Mutating a minibinder against a Brevibacillus YwgA family protein

The surface that this minibinder covered on its target, a YwgA family protein from Brevibacillus, combined an exposed strand, neighboring loops and helices bearing lysines and arginines. It offered the 69-residue helical binder backbone groups for hydrogen bonding, nonpolar side chains and positive charge. All structures and changes in binding described here were computed, not measured.

Target sequence: MLNRHAKIIRLIEIVGEVSGRKKLQKMVYIGKHLEMDFDERYEFHMYGPYSEELTLRVDELCNMGLLDEQMESKGAIHMYRYSLNETGHDFLKFHEVDFGSGERAILRMNEENSRFLELVSTILYFNHLPYEEMKGKIFTFKSKQRYTEEEIQKGQAFIEELRALMKEDGGSLLMQ

Starting binder sequence: MQTLREYLREVAESGVPLTEENFDLLLESVQIQMKRFEDGEPVAVSDNFPDIIRELAEEAYEEVEEERQ

Backbone model:
């Protein structure tokens, strides 16, 4: 029952904070493609993979007082940062969650912005298609985001980087 | 109390460059504010939401630039 909440709280504990719900949505989606055991179901929406269950879960975590939402600004653009409070940290003491090698992948994903992670998520959604067909789908469905072919290629390389991180033993070489 | 147009004008006045990364952040910011506060324009649920916000933001940036010249 609360194990689903603990997985999201643990993800945020690993990275310390996540800037935006959109970014969190994409991190969880990518994590599921890396075989991380997240429970939230994803559907394809007009703007790519999205989980209403995750949105509701984040709302619930904030309302339960386990997750803090803080407004920050870049210029006048108001951004919302999510982090654990003391109660959220205490919650994890009763609900053990271990992502194993996935912790390094989670840290790496959080280094990238939400725009890039959205592209990566879309690449993963269409990953069953040949490259040219997948590229065409991205230009069609994400035309408003104005992604370039160079960004798509960077996204593919990033996916391979994450897969390599998932295969390394904990505490072994990460940067070769 | 702040309208979408007033907010976008404030963003333009702040001088933050309207890069694709910053536009992505702006889209999320607008969506969150509209859900929480203002029974504002139904643009947030529109399939055209990104296009509408981009057009309004570009208008706000042009207005600020013209006033500063």
């Amino acid at each position: 029952m609360l194990n689903r909440h603990a997985k999201i709280i643990r993800l945020i504990e690993i990275v310390g904070e996540v800037s935006g719900r959109k970014k969190l949505q994409k991190m969880v989606y990518i994590g599921k493609h890396l075989e991380m055991d997240f429970d939230e179901r994803y559907e394809f929406h007009m703007y790519g993979p999205y989980s209403e269950e995750l949105t509701l879960r984040v709302d619930e975590l904030c309302n339960m007082g386990l997750l803090d939402e803080q407004m920050e600004s870049k210029g006048a653009i108001h951004m919302y940062r999510y982090s654990l409070n003391e109660t959220g940290h205490d919650f994890l003491k009763f609900h053990e969650v271990d992502f194993g090698s996935g912790e390094r992948a989670i840290l790496r994903m959080n280094e990238e912005n939400s725009r890039f992670l959205e592209l990566v998520s879309t690449i993963l959604y269409f990953n069953h298609l040949p490259y040219e067909e997948m590229k065409g789908k991205i230009f069609t469905f994400k035309s408003k985001q104005r992604y370039t072919e160079e960004e798509i290629q960077k996204g593919q390389a990033f996916i391979e980087e994450l897969r390599a991180l998932m295969k390394e033993d904990g505490g072994s070489l990460l940067m070769q | 109390m702040q309208t979408l147009r007033e907010y976008l004008r404030e963003v333009a006045e702040s001088g933050v460059p309207l890069t694709e990364e910053n536009f992505d952040l702006l889209l999320e910011s607008v969506q969150i504010q509209m859900k929480r506060f203002e029974d504002g324009e139904p643009v947030a649920v529109s399939d055209n939401f990104p296009d509408i916000i981009r057009e309004l933001a570009e208008e706000a940036y042009e207005e600020v630039e013209e006033e500063r010249q």

Each mutant was made from, and compared with, the best design so far, called the incumbent.

The first mutation was Tyr7→Phe, in the binder's first helix, where the tyrosine hydrogen-bonded to the backbone of target Ala76 and His78 and rested against His78. Predicted binding was greatly reduced, and no reliable pose emerged. Phenylalanine lacks only the hydroxyl, so that group probably helped to fix the binder against the target backbone.

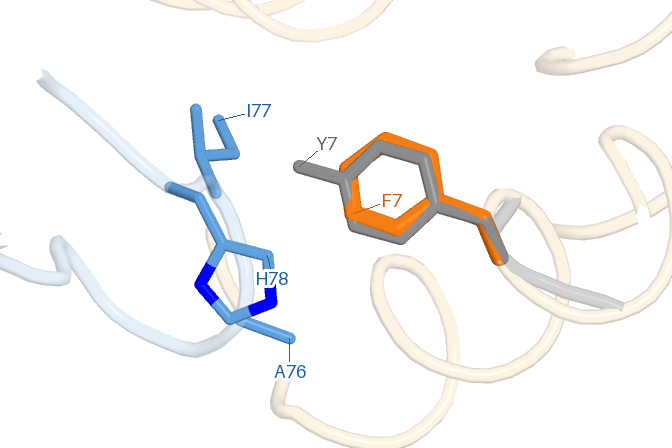
Tyr7→Phe laid onto the earlier pose, with the old side chain gray, the new one orange, and target Ala76, Ile77 and His78 blue. Here and below, any dashes link polar atoms that lie close in one sampled model; the text follows the consensus of the predictions, so the two can differ.

Glu21→Gln/Ser29→Tyr altered the second helix, where Glu21 hydrogen-bonded to target Asn113 and Ser29 to the backbone of target His78. This was a far poorer predicted binder and could not be placed with confidence. A tyrosine may be too bulky for a site so near the strand, although the loss of charge at position 21 could also have mattered.

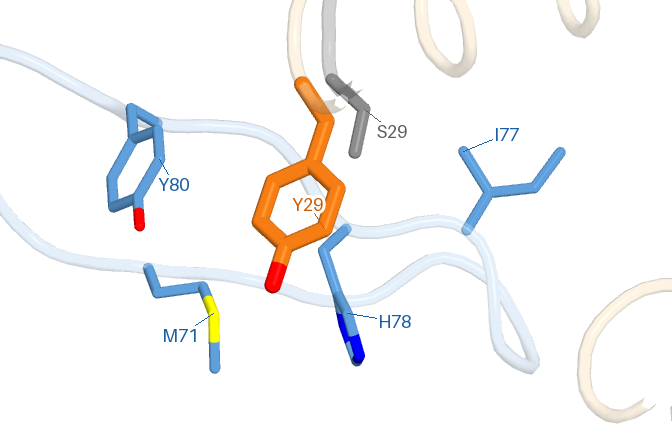
Ser29→Tyr beside target Met71, Ile77, His78 and Tyr80.

Gln33→Asp replaced a side chain that only grazed target His78. Predicted binding was essentially unchanged, and the starting design stayed. Asp33 hydrogen-bonded to target Tyr80, but packing against target Ala76, His78 and Arg115 was lost elsewhere, perhaps cancelling the gain.

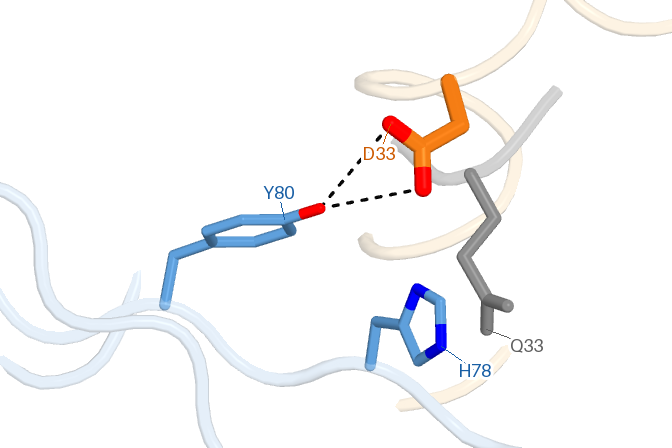
Gln33→Asp with target His78 and Tyr80.

In Gln31→Glu/Ile32→Asn, the glutamine had no lasting contact with the target, while the isoleucine lay against target Tyr80. Computed binding went up, and this mutant became the incumbent. Glu31 formed a salt bridge with target Lys22, whereas Asn32 hardly reached Tyr80. Another acid near a target lysine is a plausible source of the gain, but neither mutation was tested alone.

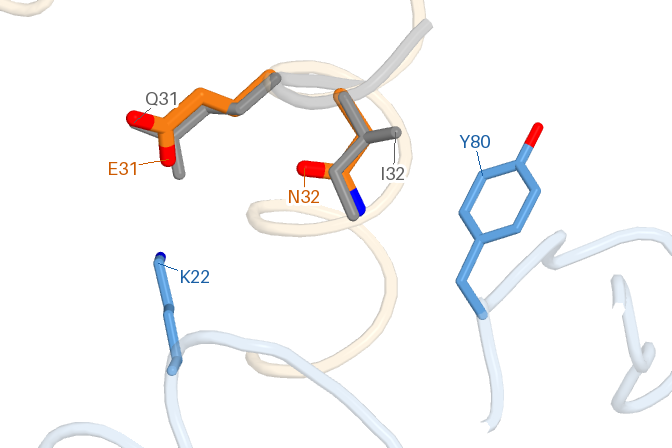
Gln31→Glu/Ile32→Asn with target Lys22 and Tyr80.

Asn32→Leu/Asp47→Glu changed residues at the fringe of the interface, with Asn32 brushing target Tyr80 and the loop residue Asp47 brushing target Met46 and Lys144. The mutant underperformed in silico. Leu32 restored packing on Tyr80 and Glu47 remained peripheral, but binder Asp24 lost its hydrogen bond to the backbone of target Arg115. Any benefit from covering the ring may have been outweighed by a poorer fit elsewhere.

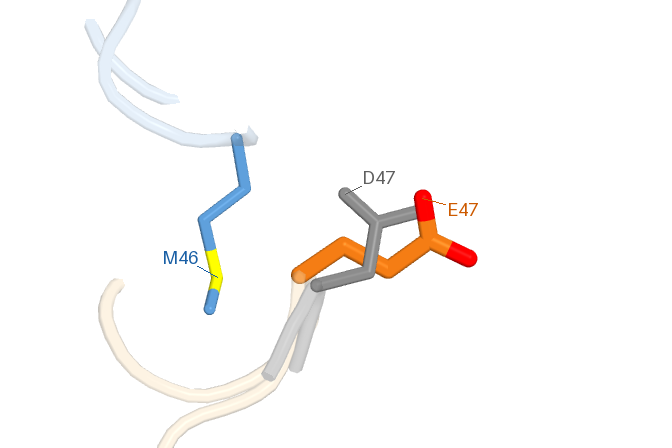
Asp47→Glu near target Met46.

Leu25→Gln/Asn32→Gly replaced a leucine that sat against target Met79, along with the asparagine near target Tyr80. Predicted binding was reduced. Gln25 still met Met79, while Gly32 made no stable contact. A polar amide is a weaker match for methionine than leucine is, and glycine tends to destabilize helices, so either could have been responsible.

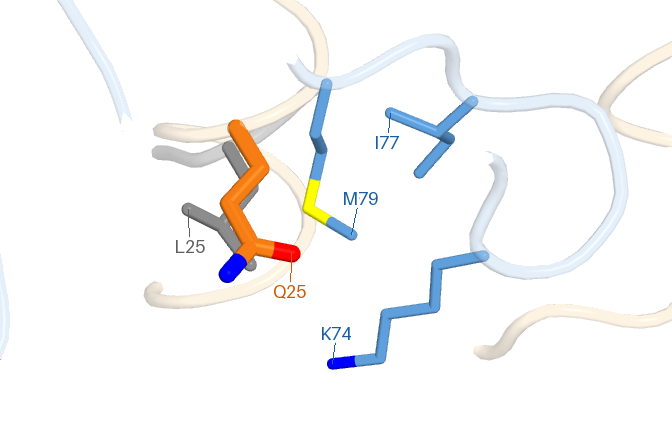
Leu25→Gln among target Lys74, Ile77 and Met79.

Phe49→Asp/Asp51→Leu fell in the fourth helix, where Phe49 lightly touched target Tyr47 and Asp51 formed a salt bridge with target Lys144. Computed binding went down sharply. Asp49 packed against Tyr47 and Leu51 against Lys144, but the salt bridge was gone. Binder Glu20 also lost its bridge to target Arg115 and its packing on Arg115 and Arg146, although binder Asn32 gained contact with target Arg21. Packing apparently could not replace charge pairing on this basic patch, and removing the phenylalanine may also have disturbed the binder's fold.

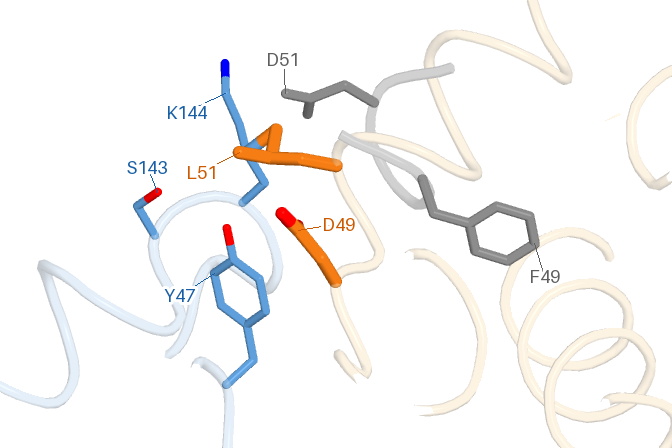
Phe49→Asp/Asp51→Leu with target Tyr47, Ser143 and Lys144.

Pro42→Glu changed a third-helix residue that did not engage the target. It left predicted binding about the same and was not kept. Glu42 found no partner either, and a few interactions elsewhere lapsed, including the salt bridge from binder Glu20 to target Arg146. Negative charge out of reach of the target seemed to offer little.

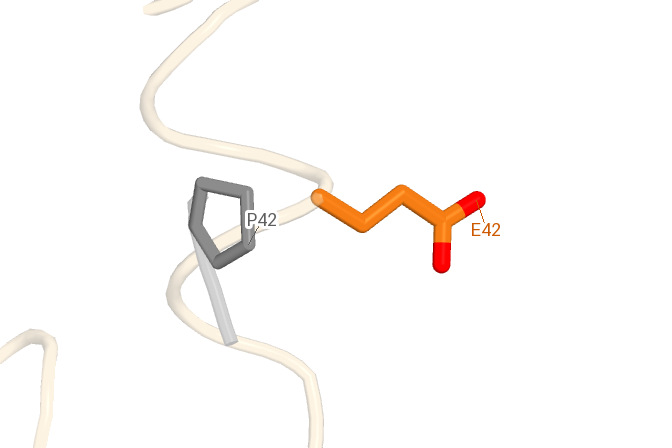
Pro42→Glu, with the old binder laid onto the new pose and no target residue close enough to draw.

Next came Arg36→Lys/Pro50→Ile. In the incumbent, Arg36 lay against target Tyr80 and hydrogen-bonded to it, and Pro50 touched target Lys144. Predicted binding was improved, and both mutations were carried forward. Ile50 kept the contact with Lys144, Lys36 let go of the target, and binder Val16 and Val45 lost their packing on target Ile77 and Tyr47, respectively. These contacts did not explain the gain, though replacing a proline might have let the fourth helix settle differently.

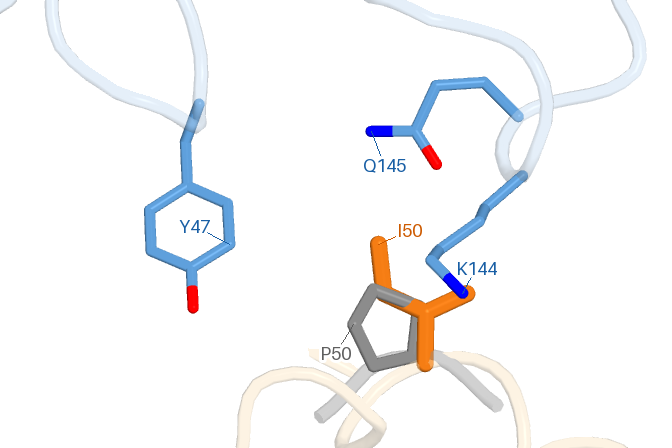
Pro50→Ile beside target Tyr47, Lys144 and Gln145.

Glu21→Gln/Glu28→Arg removed acids from the second helix. Glu21 hydrogen-bonded to target Asn113, and Glu28 to the backbone of target Arg21 and Lys22. The result was a much poorer predicted binder with no dependable pose. A carboxylate can accept hydrogen bonds from backbone amides, whereas arginine cannot and would face like charges here. Still, Glu21→Gln had now appeared in two severe losses, so the charge reversal could not take all the blame.

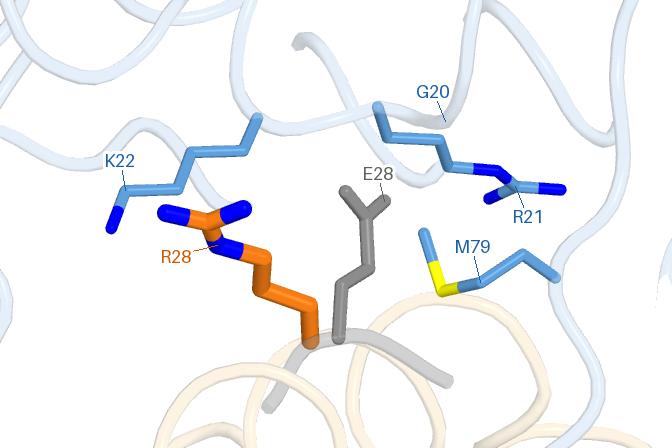
Glu28→Arg with target Gly20, Arg21, Lys22 and Met79.

In Leu26→Asp/Gln33→Ser, the leucine had rested on target Ile77 and the glutamine had skimmed target His78. Computed binding fell steeply, and the binder's placement became uncertain. Since position 33 had already tolerated aspartate, the likelier cause was putting a charge at position 26, against a hydrophobic side chain.

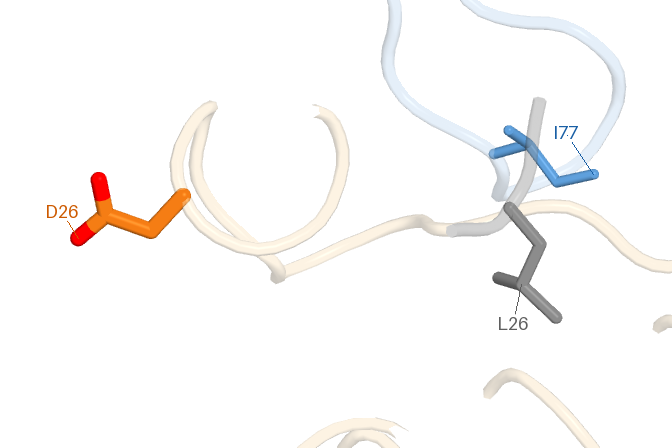
Leu26→Asp laid onto the earlier pose, next to target Ile77.

Tyr7→Lys/Gln33→Arg exchanged the tyrosine bonded to the backbone of target Ala76 and the glutamine at the edge of target His78. This mutant underperformed by a wide margin in silico. Lys7 kept the backbone bond and Arg33 had no steady partner, while binder Glu31 and Lys36 gained contacts with target Tyr47 and Tyr80, respectively. Position 7 may need the ring as well as a hydrogen-bond donor, or the added positive charge may have suited this basic surface poorly.

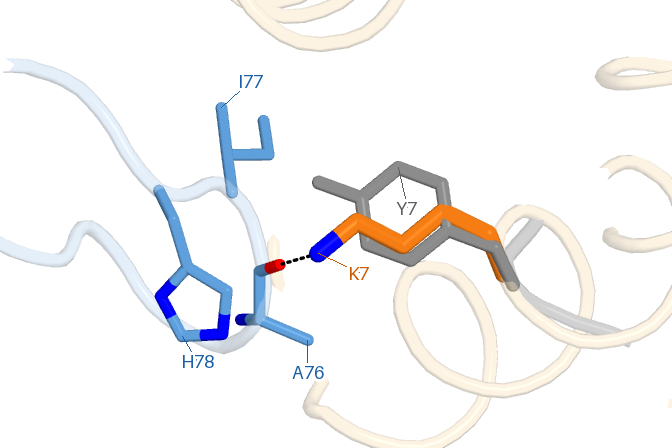
Tyr7→Lys with target Ala76, Ile77 and His78.

Glu31→Gln/Asp47→Glu involved residues with only marginal contacts in the incumbent, Glu31 with target Lys22 and Asp47 with target Met46 and Lys144. Predicted binding was reduced. Gln31 just reached target Tyr47, and Glu47 kept the same faint contacts. Losing an attraction to Lys22 would fit the earlier gain with Glu31, but Asp47→Glu had also been part of an earlier loss and remained a suspect.

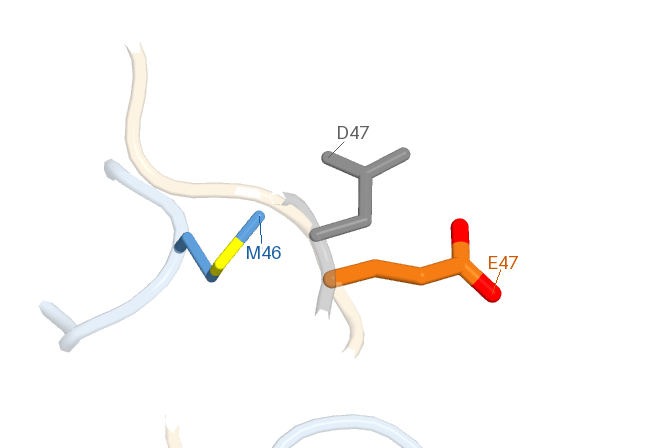
Asp47→Glu alongside target Met46.

Glu41→Ile, in the third helix, replaced a residue with no persistent target contact. Computed binding held roughly level, and the incumbent stayed. The isoleucine also remained clear of the target, which probably explains why so different a side chain was tolerated.

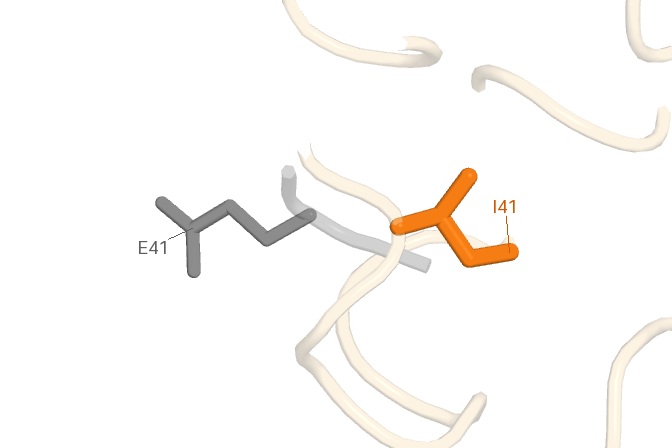
Glu41→Ile, with the old binder laid onto the new pose and no target residue within drawing range.

Glu20→Asp shortened an acid that formed salt bridges with target Arg115 and Arg146. Predicted binding was about unchanged, so glutamate was retained. Asp20 still lay against Arg115 but bridged to neither arginine, while binder Ser29 gained packing on target Ile77 and His78. Either that packing compensated, or these salt bridges were worth little, as is common for charge pairs exposed to water.

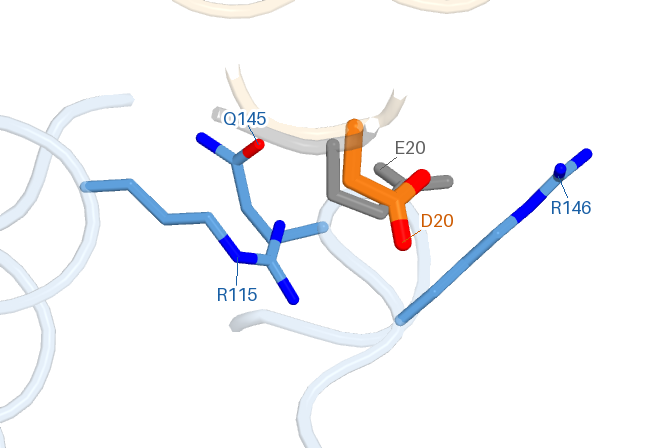
Glu20→Asp with target Arg115, Gln145 and Arg146.

Val45→Asn changed a third-helix residue that by then had no regular contact with the target. The mutant outperformed the incumbent in silico and took its place. Asn45 did not engage the target either, but binder Phe49 now settled against target Tyr47. The benefit was probably indirect, perhaps a local adjustment that brought the aromatic rings together.

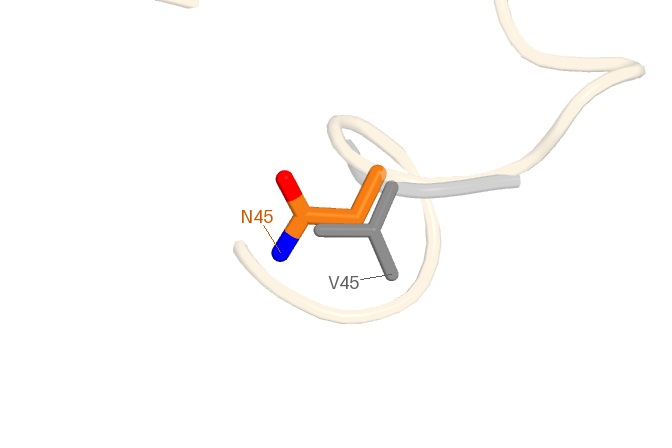
Val45→Asn, with no target residue near enough to show.

In Ser14→Thr/Gln33→Phe, the serine had nestled against target Gly75 and Ala76, hydrogen-bonding to the Ala76 backbone, and the glutamine had come to rest on target His78. Computed binding dropped a long way. Thr14 kept the packing without the hydrogen bond, and Phe33 made no lasting contact. Binder Tyr7 and Glu10 gained interactions with target His78 and Ala76, but binder Val16 left target Lys74, and the backbone of binder Asp47 lost its bond to target Lys144. Threonine's extra methyl may have spoiled a close fit at the loop, though the phenylalanine could have contributed.

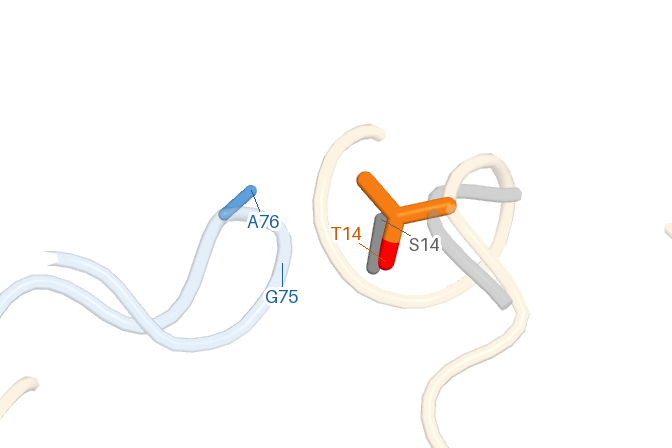
Ser14→Thr against target Gly75 and Ala76.

Glu66→Lys reversed a charge near the binder's C-terminus, where the glutamate had no target partner. Predicted binding was much the same, and the mutation was not kept. Lys66 likewise stayed off the interface, presumably too distant for its charge to matter.

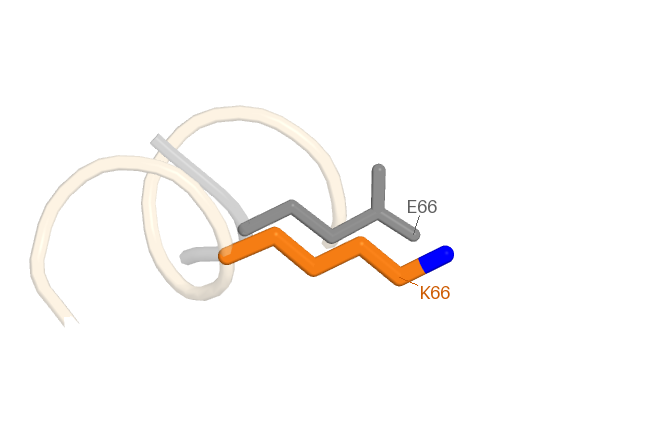
Glu66→Lys, with no target residue close enough to appear.

The best design overall carried Gln31→Glu/Ile32→Asn/Arg36→Lys/Val45→Asn/Pro50→Ile. It was a far better predicted binder than the starting design, and its interface was modelled with confidence.

Final binder sequence: MQTLREYLREVAESGVPLTEENFDLLLESVENQMKKFEDGEPVANSDNFIDIIRELAEEAYEEVEEERQ

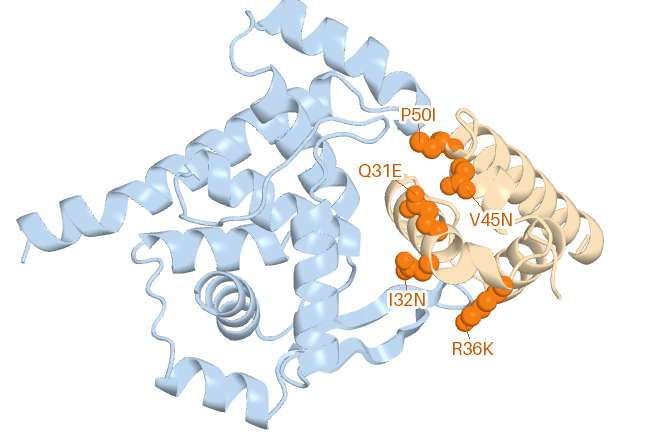
The whole final complex, with the target pale blue, the binder pale orange and the side chains that differ from the start as orange spheres.

Along the target's strand and loop from Lys74 to Tyr80, the predictions favored a binder that combined backbone hydrogen bonds with nonpolar packing. The clearest preference was for tyrosine at binder position 7, where removing the hydroxyl alone was very costly. Paired mutations also pointed to small serines at positions 14 and 29, close to the target backbone, and to leucines at 25 and 26, against target Met79 and Ile77.

Facing the target's helices, the predictions favored acids on the binder: Glu21 at target Asn113, Glu28 and Glu31 around target Lys22, and Asp51 at target Lys144, all on the evidence of paired mutations. Binder Asp24 also bridged to Lys22 but was never varied, and position 20 accepted either acid. Binder Phe49 and Ile50 covered target Tyr47 in the best design, and Asn45 helped without touching the target. Asn32 and Lys36 came in with improved mutants, although their own contributions were not isolated.

The changes to avoid, as far as the predictions went, were those that enlarged the serines, made the leucines polar, removed interface acids or lengthened Asp47. Changing the charge at binder positions 41, 42 and 66, away from the interface, made little difference to predicted binding.